# Nanobody recognition of a bacterial partition protein

A glycine just beyond the end of a helix marked this site on a partition protein from Pseudomonadota. With no side chain to shield it, its backbone lay open to hydrogen bonds from the starting binder, a nanobody (VHH).

Target sequence: MNIVGPTGFKELLAADSVQDTVIRGEIKGLVIALRVGEKDFVLGRSRGGVRYFYSIDGAASVLIQYGINQFDLDLRGWLPRTLTKNQKRQSLPGSTSEDI

Starting nanobody: AVQLQASGGGFVQPGGSLRLSCAASGFTLGITAMGWFRQAPGKEREFVSYIRFPIDIIYYEDSVKGRFTISRDNSKNTVYLQMNSLRAEDTATYYCAAKLGGTGARSEENYDYWGQGTQVTVSS

Folding the sequences together gives this model.
């Protein structure tokens, strides 16, 4: 899994190198995935590691900050809080709570 | 619909400077990028620079890099192109354009709205 930090992502985007963006469900949460040529990247944090989002709205807000308002969702590895069996509510670091 | 008004063109000697403005009105909340293109007589329109909103992501065509600076006011309704160290080959009609969405910001095909243009003439 290739990881690109916020600075690297801005550079790829500025050069029109990002073909697609996807909000993808994974075990630890949602990630922002991007395709650059034949390679897939995941948006990382400034301090390193993968950036996970708690909610679709949180991940979408980041993409919109970069001027990306058209992207796909792949939620096969993720359930929103409103559909989980656990009544406890939990927030992931760097995410916002989404009550419908 | 978005209306774009480009202004600030003029006649200047080589080595001089001009500042272009592009004011957007209408449905501006949907604009994700604005850019400048130019067309000299008998030539195809070419990309100059763009800026993506709201976190300013900027790109320049190689021939203007270091001489031109794109910026915007905080409202993102007006974009500026500061043109320094102007050369005869910079003579063209400069068009501003606005993009509502999608990928790519270096190709004119990806821009949804266009201004009428403003003339820049660099002559000794």
């Amino acid at each position: 899994m290739n990881i690109v930090g916020p600075t690297g992502f801005k550079e790829l985007l500025a050069a029109d190198s990002v073909q697609d963006t996807v909000i993808r469900g994974e075990i630890k949460g949602l990630v922002i995935a991007l395709r650059v040529g034949e390679k897939d990247f995941v948006l990382g944090r400034s301090r390193g590691g993968v950036r996970y989002f708690y909610s679709i709205d949180g991940a979408a807000s980041v993409l919109i900050q970069y001027g990306i308002n058209q992207f796909d969702l792949d939620l096969r590895g993720w359930l929103p809080r409103t559909l989980t069996k656990n009544q406890k509510r939990q927030s992931l670091p760097g995410s916002t709570s989404e009550d419908i | 619909a978005v209306q774009l008004q480009a202004s600030g063109g003029g006649f200047v000697q080589p080595g001089g400077s001009l500042r272009l403005s592009c004011a957007a009105s209408g449905f501006t909340l949907g604009i994700t990028a604005m850019g400048w293109f130019r067309q000299a007589p008998g030539k195809e329109r070419e990309f100059v620079s763009y800026i993506r909103f709201p976190i300013d992501i900027i790109y320049y065509e190689d021939s203007v890099k270091g001489r031109f600076t794109i910026s915007r006011d905080n409202s993102k309704n007006t974009v500026y192109l500061q043109m320094n160290s102007l050369r005869a080959e910079d003579t063209a009609t400069y068009y501003c354009a606005a993009k509502l969405g999608g990928t790519g910001a270096r190709s004119e095909e990806n821009y949804d709205y266009w201004g009428q243009g403003t003339q820049v003439t660099v002559s000794s």

That glycine was the target's Gly67. The nanobody's CDR1 loop rested against it, CDR2 spanned it and the neighbouring helices, and CDR3 reached the target's Asp16 and Asn69. Residues were numbered sequentially along each chain, not by an antibody scheme.

All structures and outcomes were computed from models of the interface, not measured. Each design was made from the best one so far, called the reference, and compared with it.

## CDR2 at the helix around Ala14

The first design made the change Y50M. The binder's Tyr50 had rested on target Ala14 and hydrogen-bonded to the backbone of Leu13 and Ala14. The variant ranked lower than the start. It could not be placed reliably on the target, perhaps because a flexible chain was a poor substitute for a flat ring.

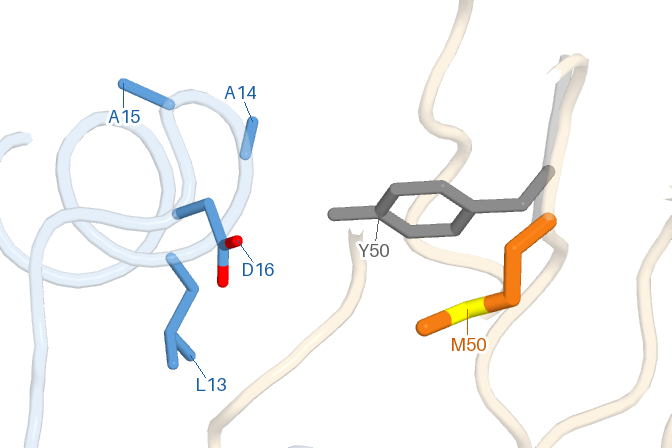
Y50M, with the old side chain in gray, the new one in orange and target residues Leu13 to Asp16 in blue. In every panel, a dashed line is a polar contact in that particular model; the text counts only contacts that most of the models share.

## CDR3 at Gln70 and the strand

G101R replaced a binder glycine that only grazed target Asn69. Predicted affinity held about level, and the start remained the reference. The arginine lay against target Gln70, to which the binder's Gly102 backbone gained a hydrogen bond, but these contacts brought no evident benefit.

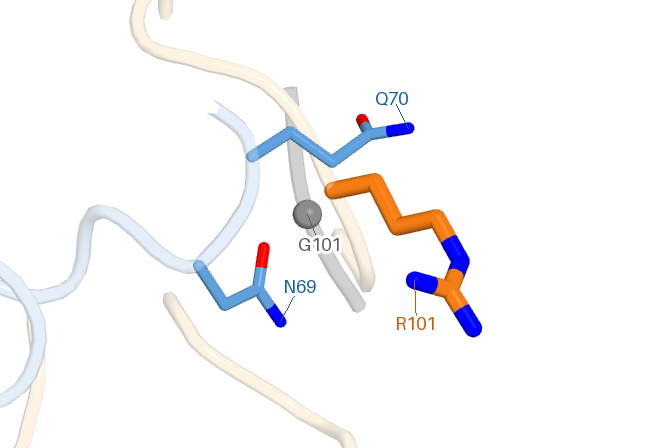
G101R beside target Asn69 and Gln70.

T103L altered a binder threonine in faint contact with target Gln19. The modelled interaction became far stronger, and this design became the reference. Leucine settled against the target's Val18, Gln19, Asp20 and Ile68, probably covering a nonpolar patch that the shorter, more polar threonine had left exposed.

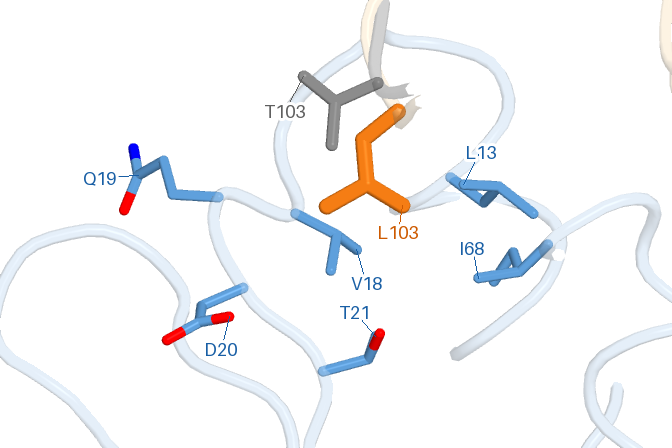
T103L among target Leu13, Val18 to Thr21 and Ile68.

L103N exchanged that leucine, with its contacts along the strand and at target Ile68, for a polar residue of similar size. Predicted affinity fell steeply. Asparagine made only a hydrogen bond to the target's Gln19 backbone, and the binder's Arg52 lost contacts with target Leu13, Tyr66 and Gly67. Nonpolar character seemed to matter here, and leucine stayed.

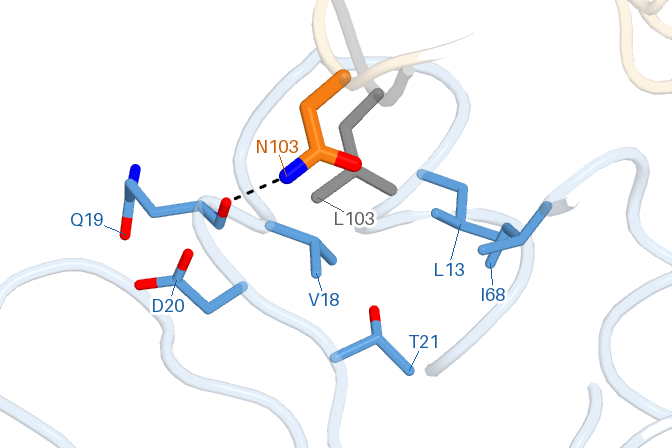
L103N with target Val18 to Thr21 and Ile68.

## The Gly67 loop and its flanking helices

T32Y, R52N and I57V came together. The binder's Thr32 had touched target Gly67 and Asn69, while its Ile57 met target Lys10, Ala14 and Tyr66. Its Arg52 had lain against target Leu13, Tyr66 and Gly67, bonding to the glycine's backbone. The design ranked far lower. No dependable model of the complex emerged, and no single change could be blamed.

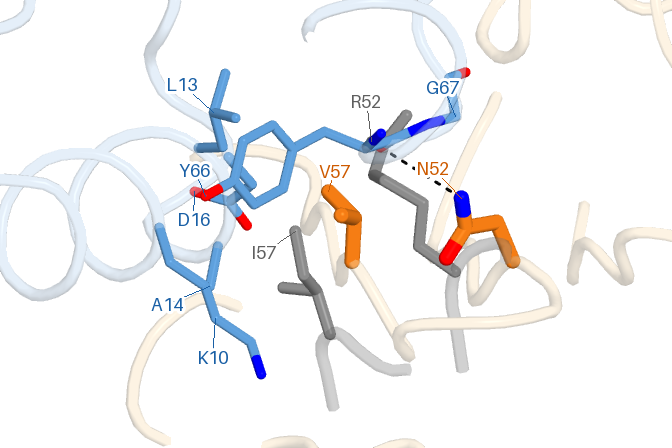
R52N and I57V near target Lys10, Leu13, Ala14, Tyr66 and Gly67.

Another design combined I55Q, G102N and G104A. The binder's Ile55 had covered target Lys10, Gln65 and Tyr66, while the glycines merely brushed target Asn69, Gln70 and Asp16. This was a poorer predicted binder. Glutamine kept a backbone bond to Gln65 and hydrogen-bonded to Lys10 but left Tyr66, and the other new residues stayed peripheral. Lost nonpolar contact or reduced loop flexibility could have been responsible.

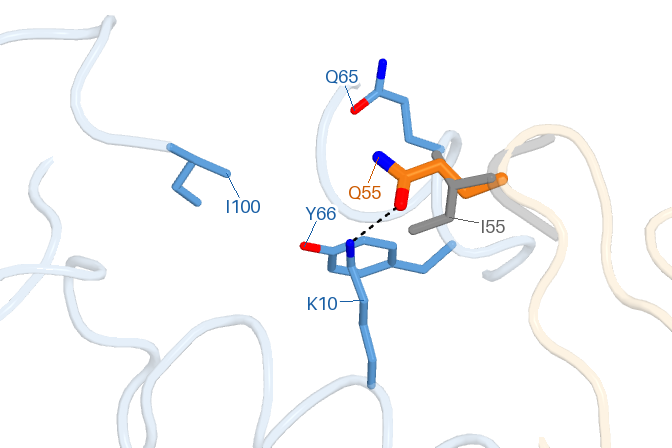
I55Q with target Lys10, Gln65 and Tyr66.

## CDR3 around Asp16

I58W, L103K and R106K followed. The binder's Ile58 had scarcely reached target Ala14, its Leu103 had covered the strand patch, and its Arg106 had touched and hydrogen-bonded to target Ala15 and Asp16. The modelled interaction weakened greatly. Trp58 remained marginal and Lys106 kept the hydrogen bonds, but Lys103 found no stable partner. Several CDR2 contacts disappeared, although binder Arg52 gained a salt bridge to Asp16. A charge at the nonpolar patch was a plausible cause, though it was not tested alone.

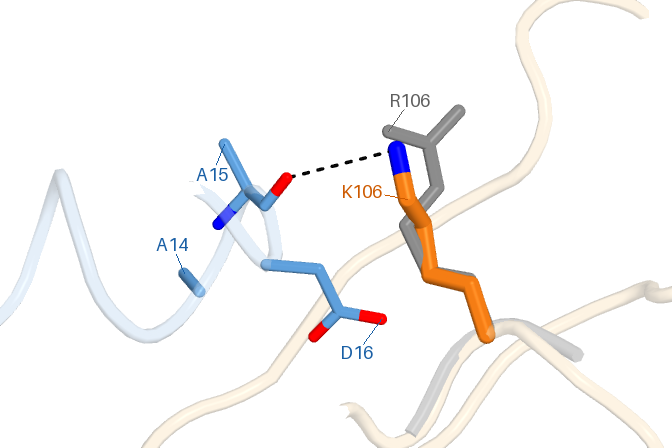
R106K beside target Ala14, Ala15 and Asp16.

R106H changed only the arginine lying on target Ala15 and Asp16. Predicted affinity rose, making this the new reference. Histidine kept those contacts and the bond from its own backbone to Asp16, but hydrogen-bonded to the backbone of target Ala14 instead of Ala15. A compact ring may have fitted the end of the helix better than a long chain.

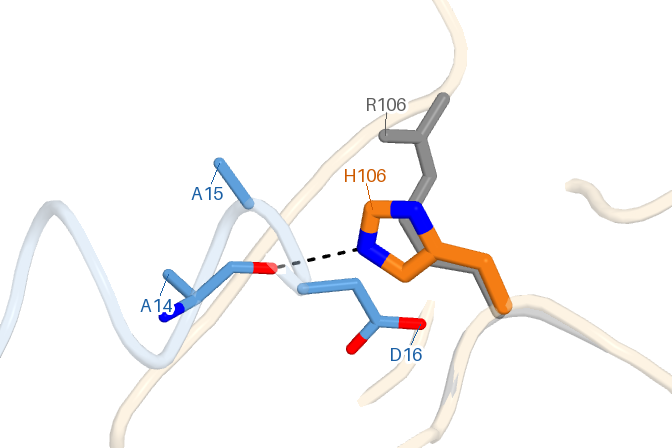
R106H beside target Ala14, Ala15 and Asp16.

## CDR2 across the helices

I55Y replaced the binder isoleucine that touched target Lys10, Gln65 and Tyr66. The result was a much poorer predicted binder. Tyrosine still met Gln65 and Tyr66, but lost Lys10 and the backbone bond to Gln65. The bond between binder Phe53 and target Gly67 also vanished, suggesting that the bulky ring displaced CDR2.

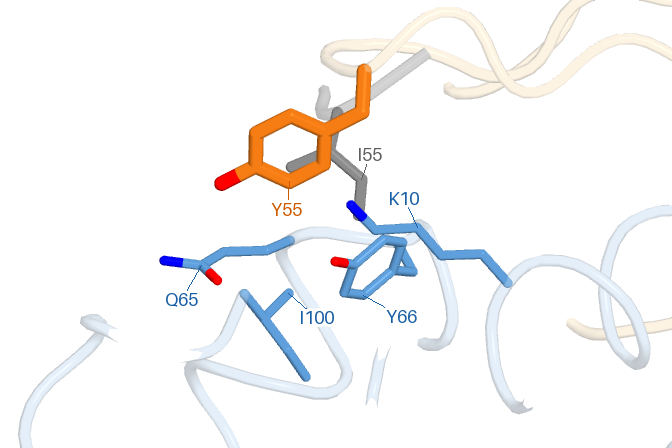
I55Y with target Lys10, Gln65 and Tyr66.

Y50H revisited the binder tyrosine bonded to the backbone of target Leu13 and Ala14. The ranking hardly moved, and the reference kept tyrosine. Histidine rested on Ala14 without those hydrogen bonds. Taken with the methionine variant, this implied that an aromatic ring mattered more than the bonds did.

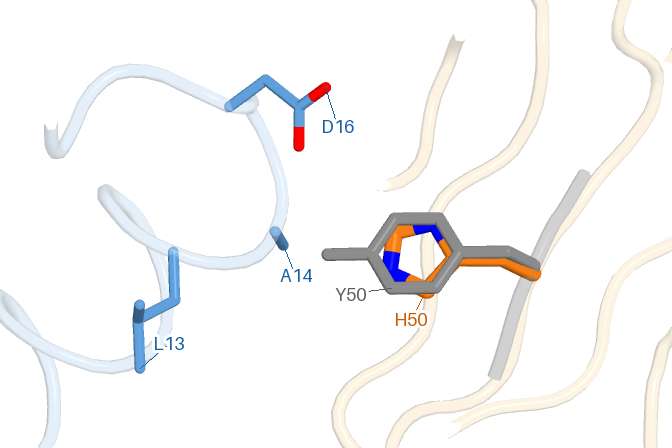
Y50H near target Leu13, Ala14 and Asp16.

I57L shifted the branch point of the binder side chain facing target Lys10, Ala14 and Tyr66. The modelled interaction grew weaker. Leucine kept these partners and added target Leu13, while binder Arg52 lost Leu13 and moved its hydrogen bond from target Gly67 to Tyr66. The leucine may have crowded the arginine.

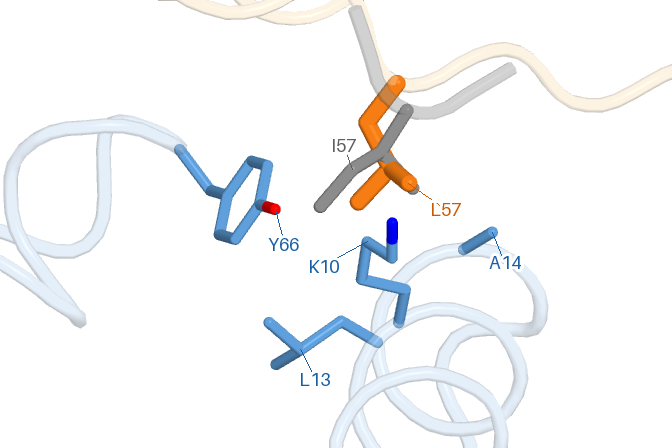
I57L among target Lys10, Leu13, Ala14 and Tyr66.

Y59V replaced the binder ring that lay over target Ala14 and Ala15. Predicted affinity dropped sharply. Valine reached only Ala14, and the binder's Tyr50 and Arg52 both lost contacts with the same helix. The larger ring probably supported its neighbours as well as covering the alanines.

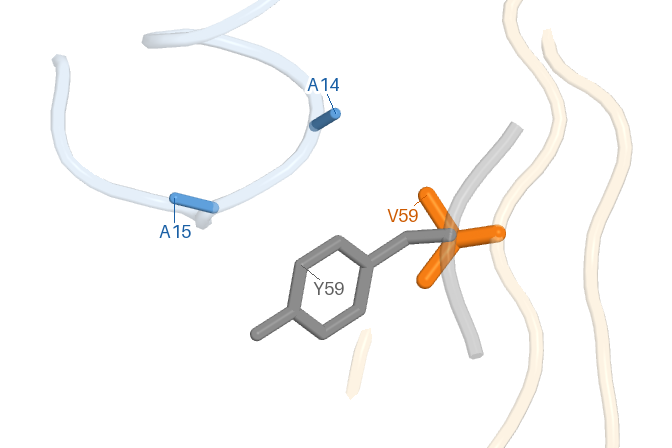
Y59V against target Ala14 and Ala15.

## The stretch from Gln65 to Gln70

G102D gave a side chain to a binder glycine whose backbone bonded to target Gln70. This design ranked far below the reference. Aspartate touched target Ile68 and Asn69 and hydrogen-bonded to Asn69 and Gln70, but the binder's Arg52 and Ile55 lost some of their packing. Accommodating a charged group here may have shifted the nanobody on the helices.

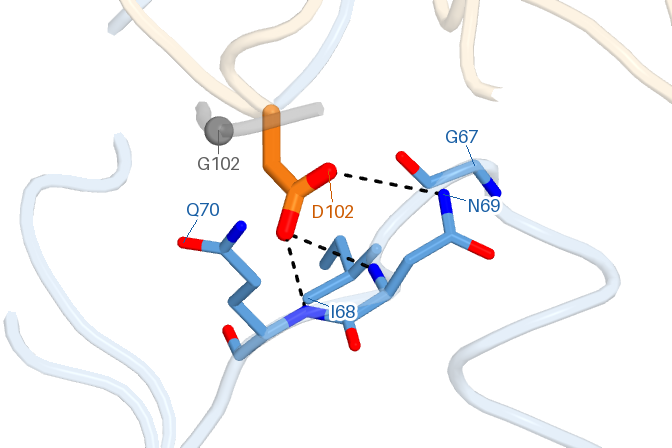
G102D alongside target Gly67 to Gln70.

P54R exchanged the binder proline resting on target Gln65. Predicted affinity fell. Arginine still touched Gln65, while binder Arg52 switched its hydrogen bond from target Gly67 to Tyr66, and binder Gly102 gained bonds to target Gly67 and Asn69. Proline's rigidity had probably helped to shape CDR2.

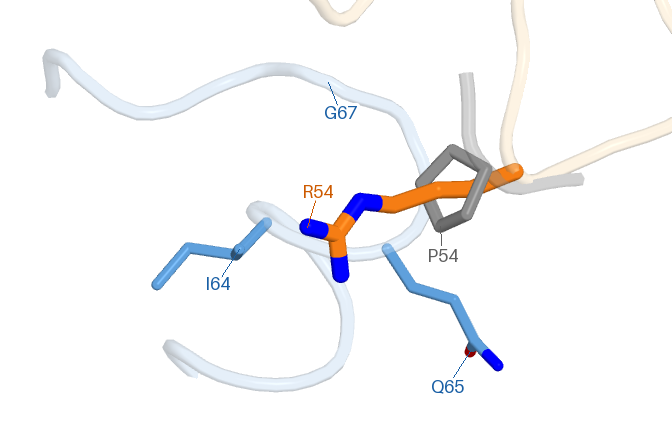
P54R near target Ile64, Gln65 and Gly67.

P54L, G102I and L103E were made at once. The proline had touched target Gln65, the glycine had bonded to Gln70, and the leucine had covered Val18 to Thr21 and Ile68. The combination was a far poorer predicted binder. Its position on the target was too uncertain to assign contacts, although each change removed a residue that earlier single changes had favored.

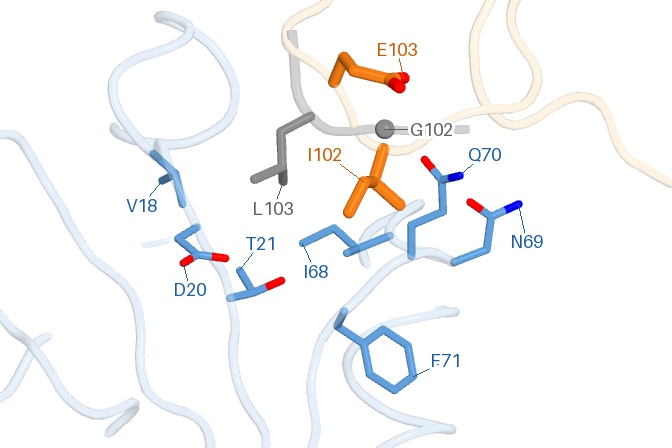
L103E and G102I, laid onto the earlier design's pose, near target Val18, Asp20, Thr21 and Ile68 to Phe71.

## CDR1 at Gly67 and Asn69

T32H, L100T and A105N formed the next design. The binder's Thr32 had rested on target Gly67 and Asn69, and the backbones of its Leu100 and Ala105 had bonded to target Asn69 and Asp16, respectively. The modelled interaction became much weaker. All those contacts survived, and histidine added a hydrogen bond to Asn69. However, binder Arg52 left target Leu13 and binder Phe53 lost its bond to Gly67, hinting at a disturbance of CDR2 that could not be traced to one change.

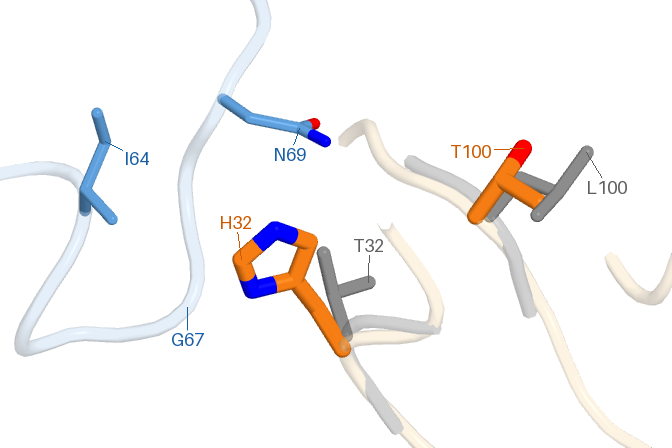
T32H and L100T with target Ile64, Gly67 and Asn69.

T32I, F53L and G101S were also tried together. The threonine had touched target Gly67 and Asn69, the phenylalanine's backbone had paired with that of Gly67, and the glycine had skimmed Asn69 and Gln70. The design ranked higher and became the reference. The binder's Ile32 and Leu53 preserved the old contacts, and its Ser101 settled against Gln70. Its Arg52 traded packing on target Tyr66 for a bond to that residue's backbone, while its Ile55 lost the backbone bond to target Gln65. A closer fit around the loop may have helped, but the credit belonged to the set.

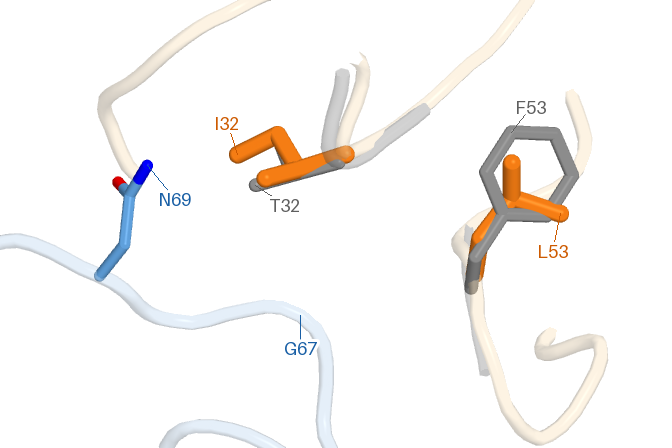
F53L and T32I beside target Gly67 and Asn69.

I32A shortened the binder side chain now lying on target Gly67 and Asn69. Predicted affinity fell a long way. Alanine reached only Gly67, binder Arg52 lost contacts at target Tyr66 and Gly67, and binder Ser101 parted from target Gln70. Some bulk at position 32 seemed necessary to seat the surrounding loops.

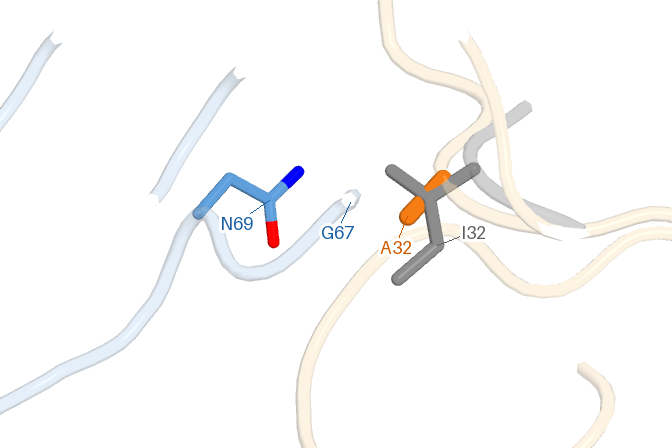
I32A beside target Gly67 and Asn69.

## The interface as a whole

The best design of the series carried T32I, F53L, G101S, T103L and R106H. It ranked far above the start, and its interface was predicted with confidence.

Final nanobody: AVQLQASGGGFVQPGGSLRLSCAASGFTLGIIAMGWFRQAPGKEREFVSYIRLPIDIIYYEDSVKGRFTISRDNSKNTVYLQMNSLRAEDTATYYCAAKLSGLGAHSEENYDYWGQGTQVTVSS

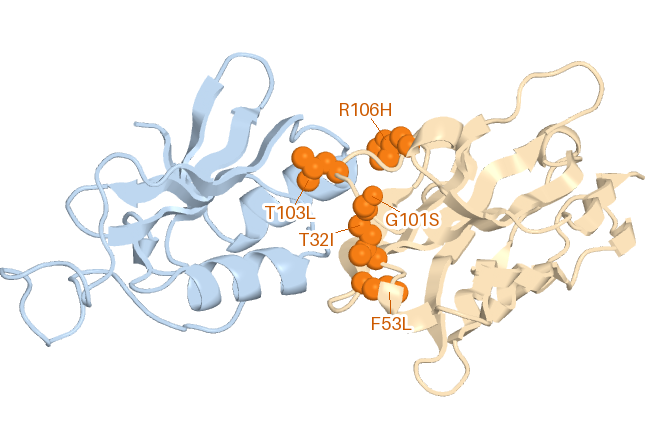
The whole final complex, with the target in pale blue, the binder in pale orange and side chains that differ from the start as orange spheres.

Above all, the predictions favored a nonpolar side chain, leucine, at binder position 103, against the target's Val18 to Thr21 and Ile68. Along the helix bearing target Ala14, they favored rings on the binder: tyrosine or histidine at 50, tyrosine at 59 and histidine at 106. Isoleucines at binder positions 55 and 57 suited the surface formed by target Lys10 and Tyr66.

Around target Gly67, the preferred binder had a medium, branched residue at 32, proline at 54 and glycine at 102, with Arg52 and the backbone of residue 53 hydrogen-bonding to the target's backbone. The predictions argued against a polar residue at binder position 103, an acid at 102, a large ring at 55 and smaller side chains at 32 or 59. New hydrogen bonds often failed to raise predicted affinity when CDR2 lost contacts in exchange.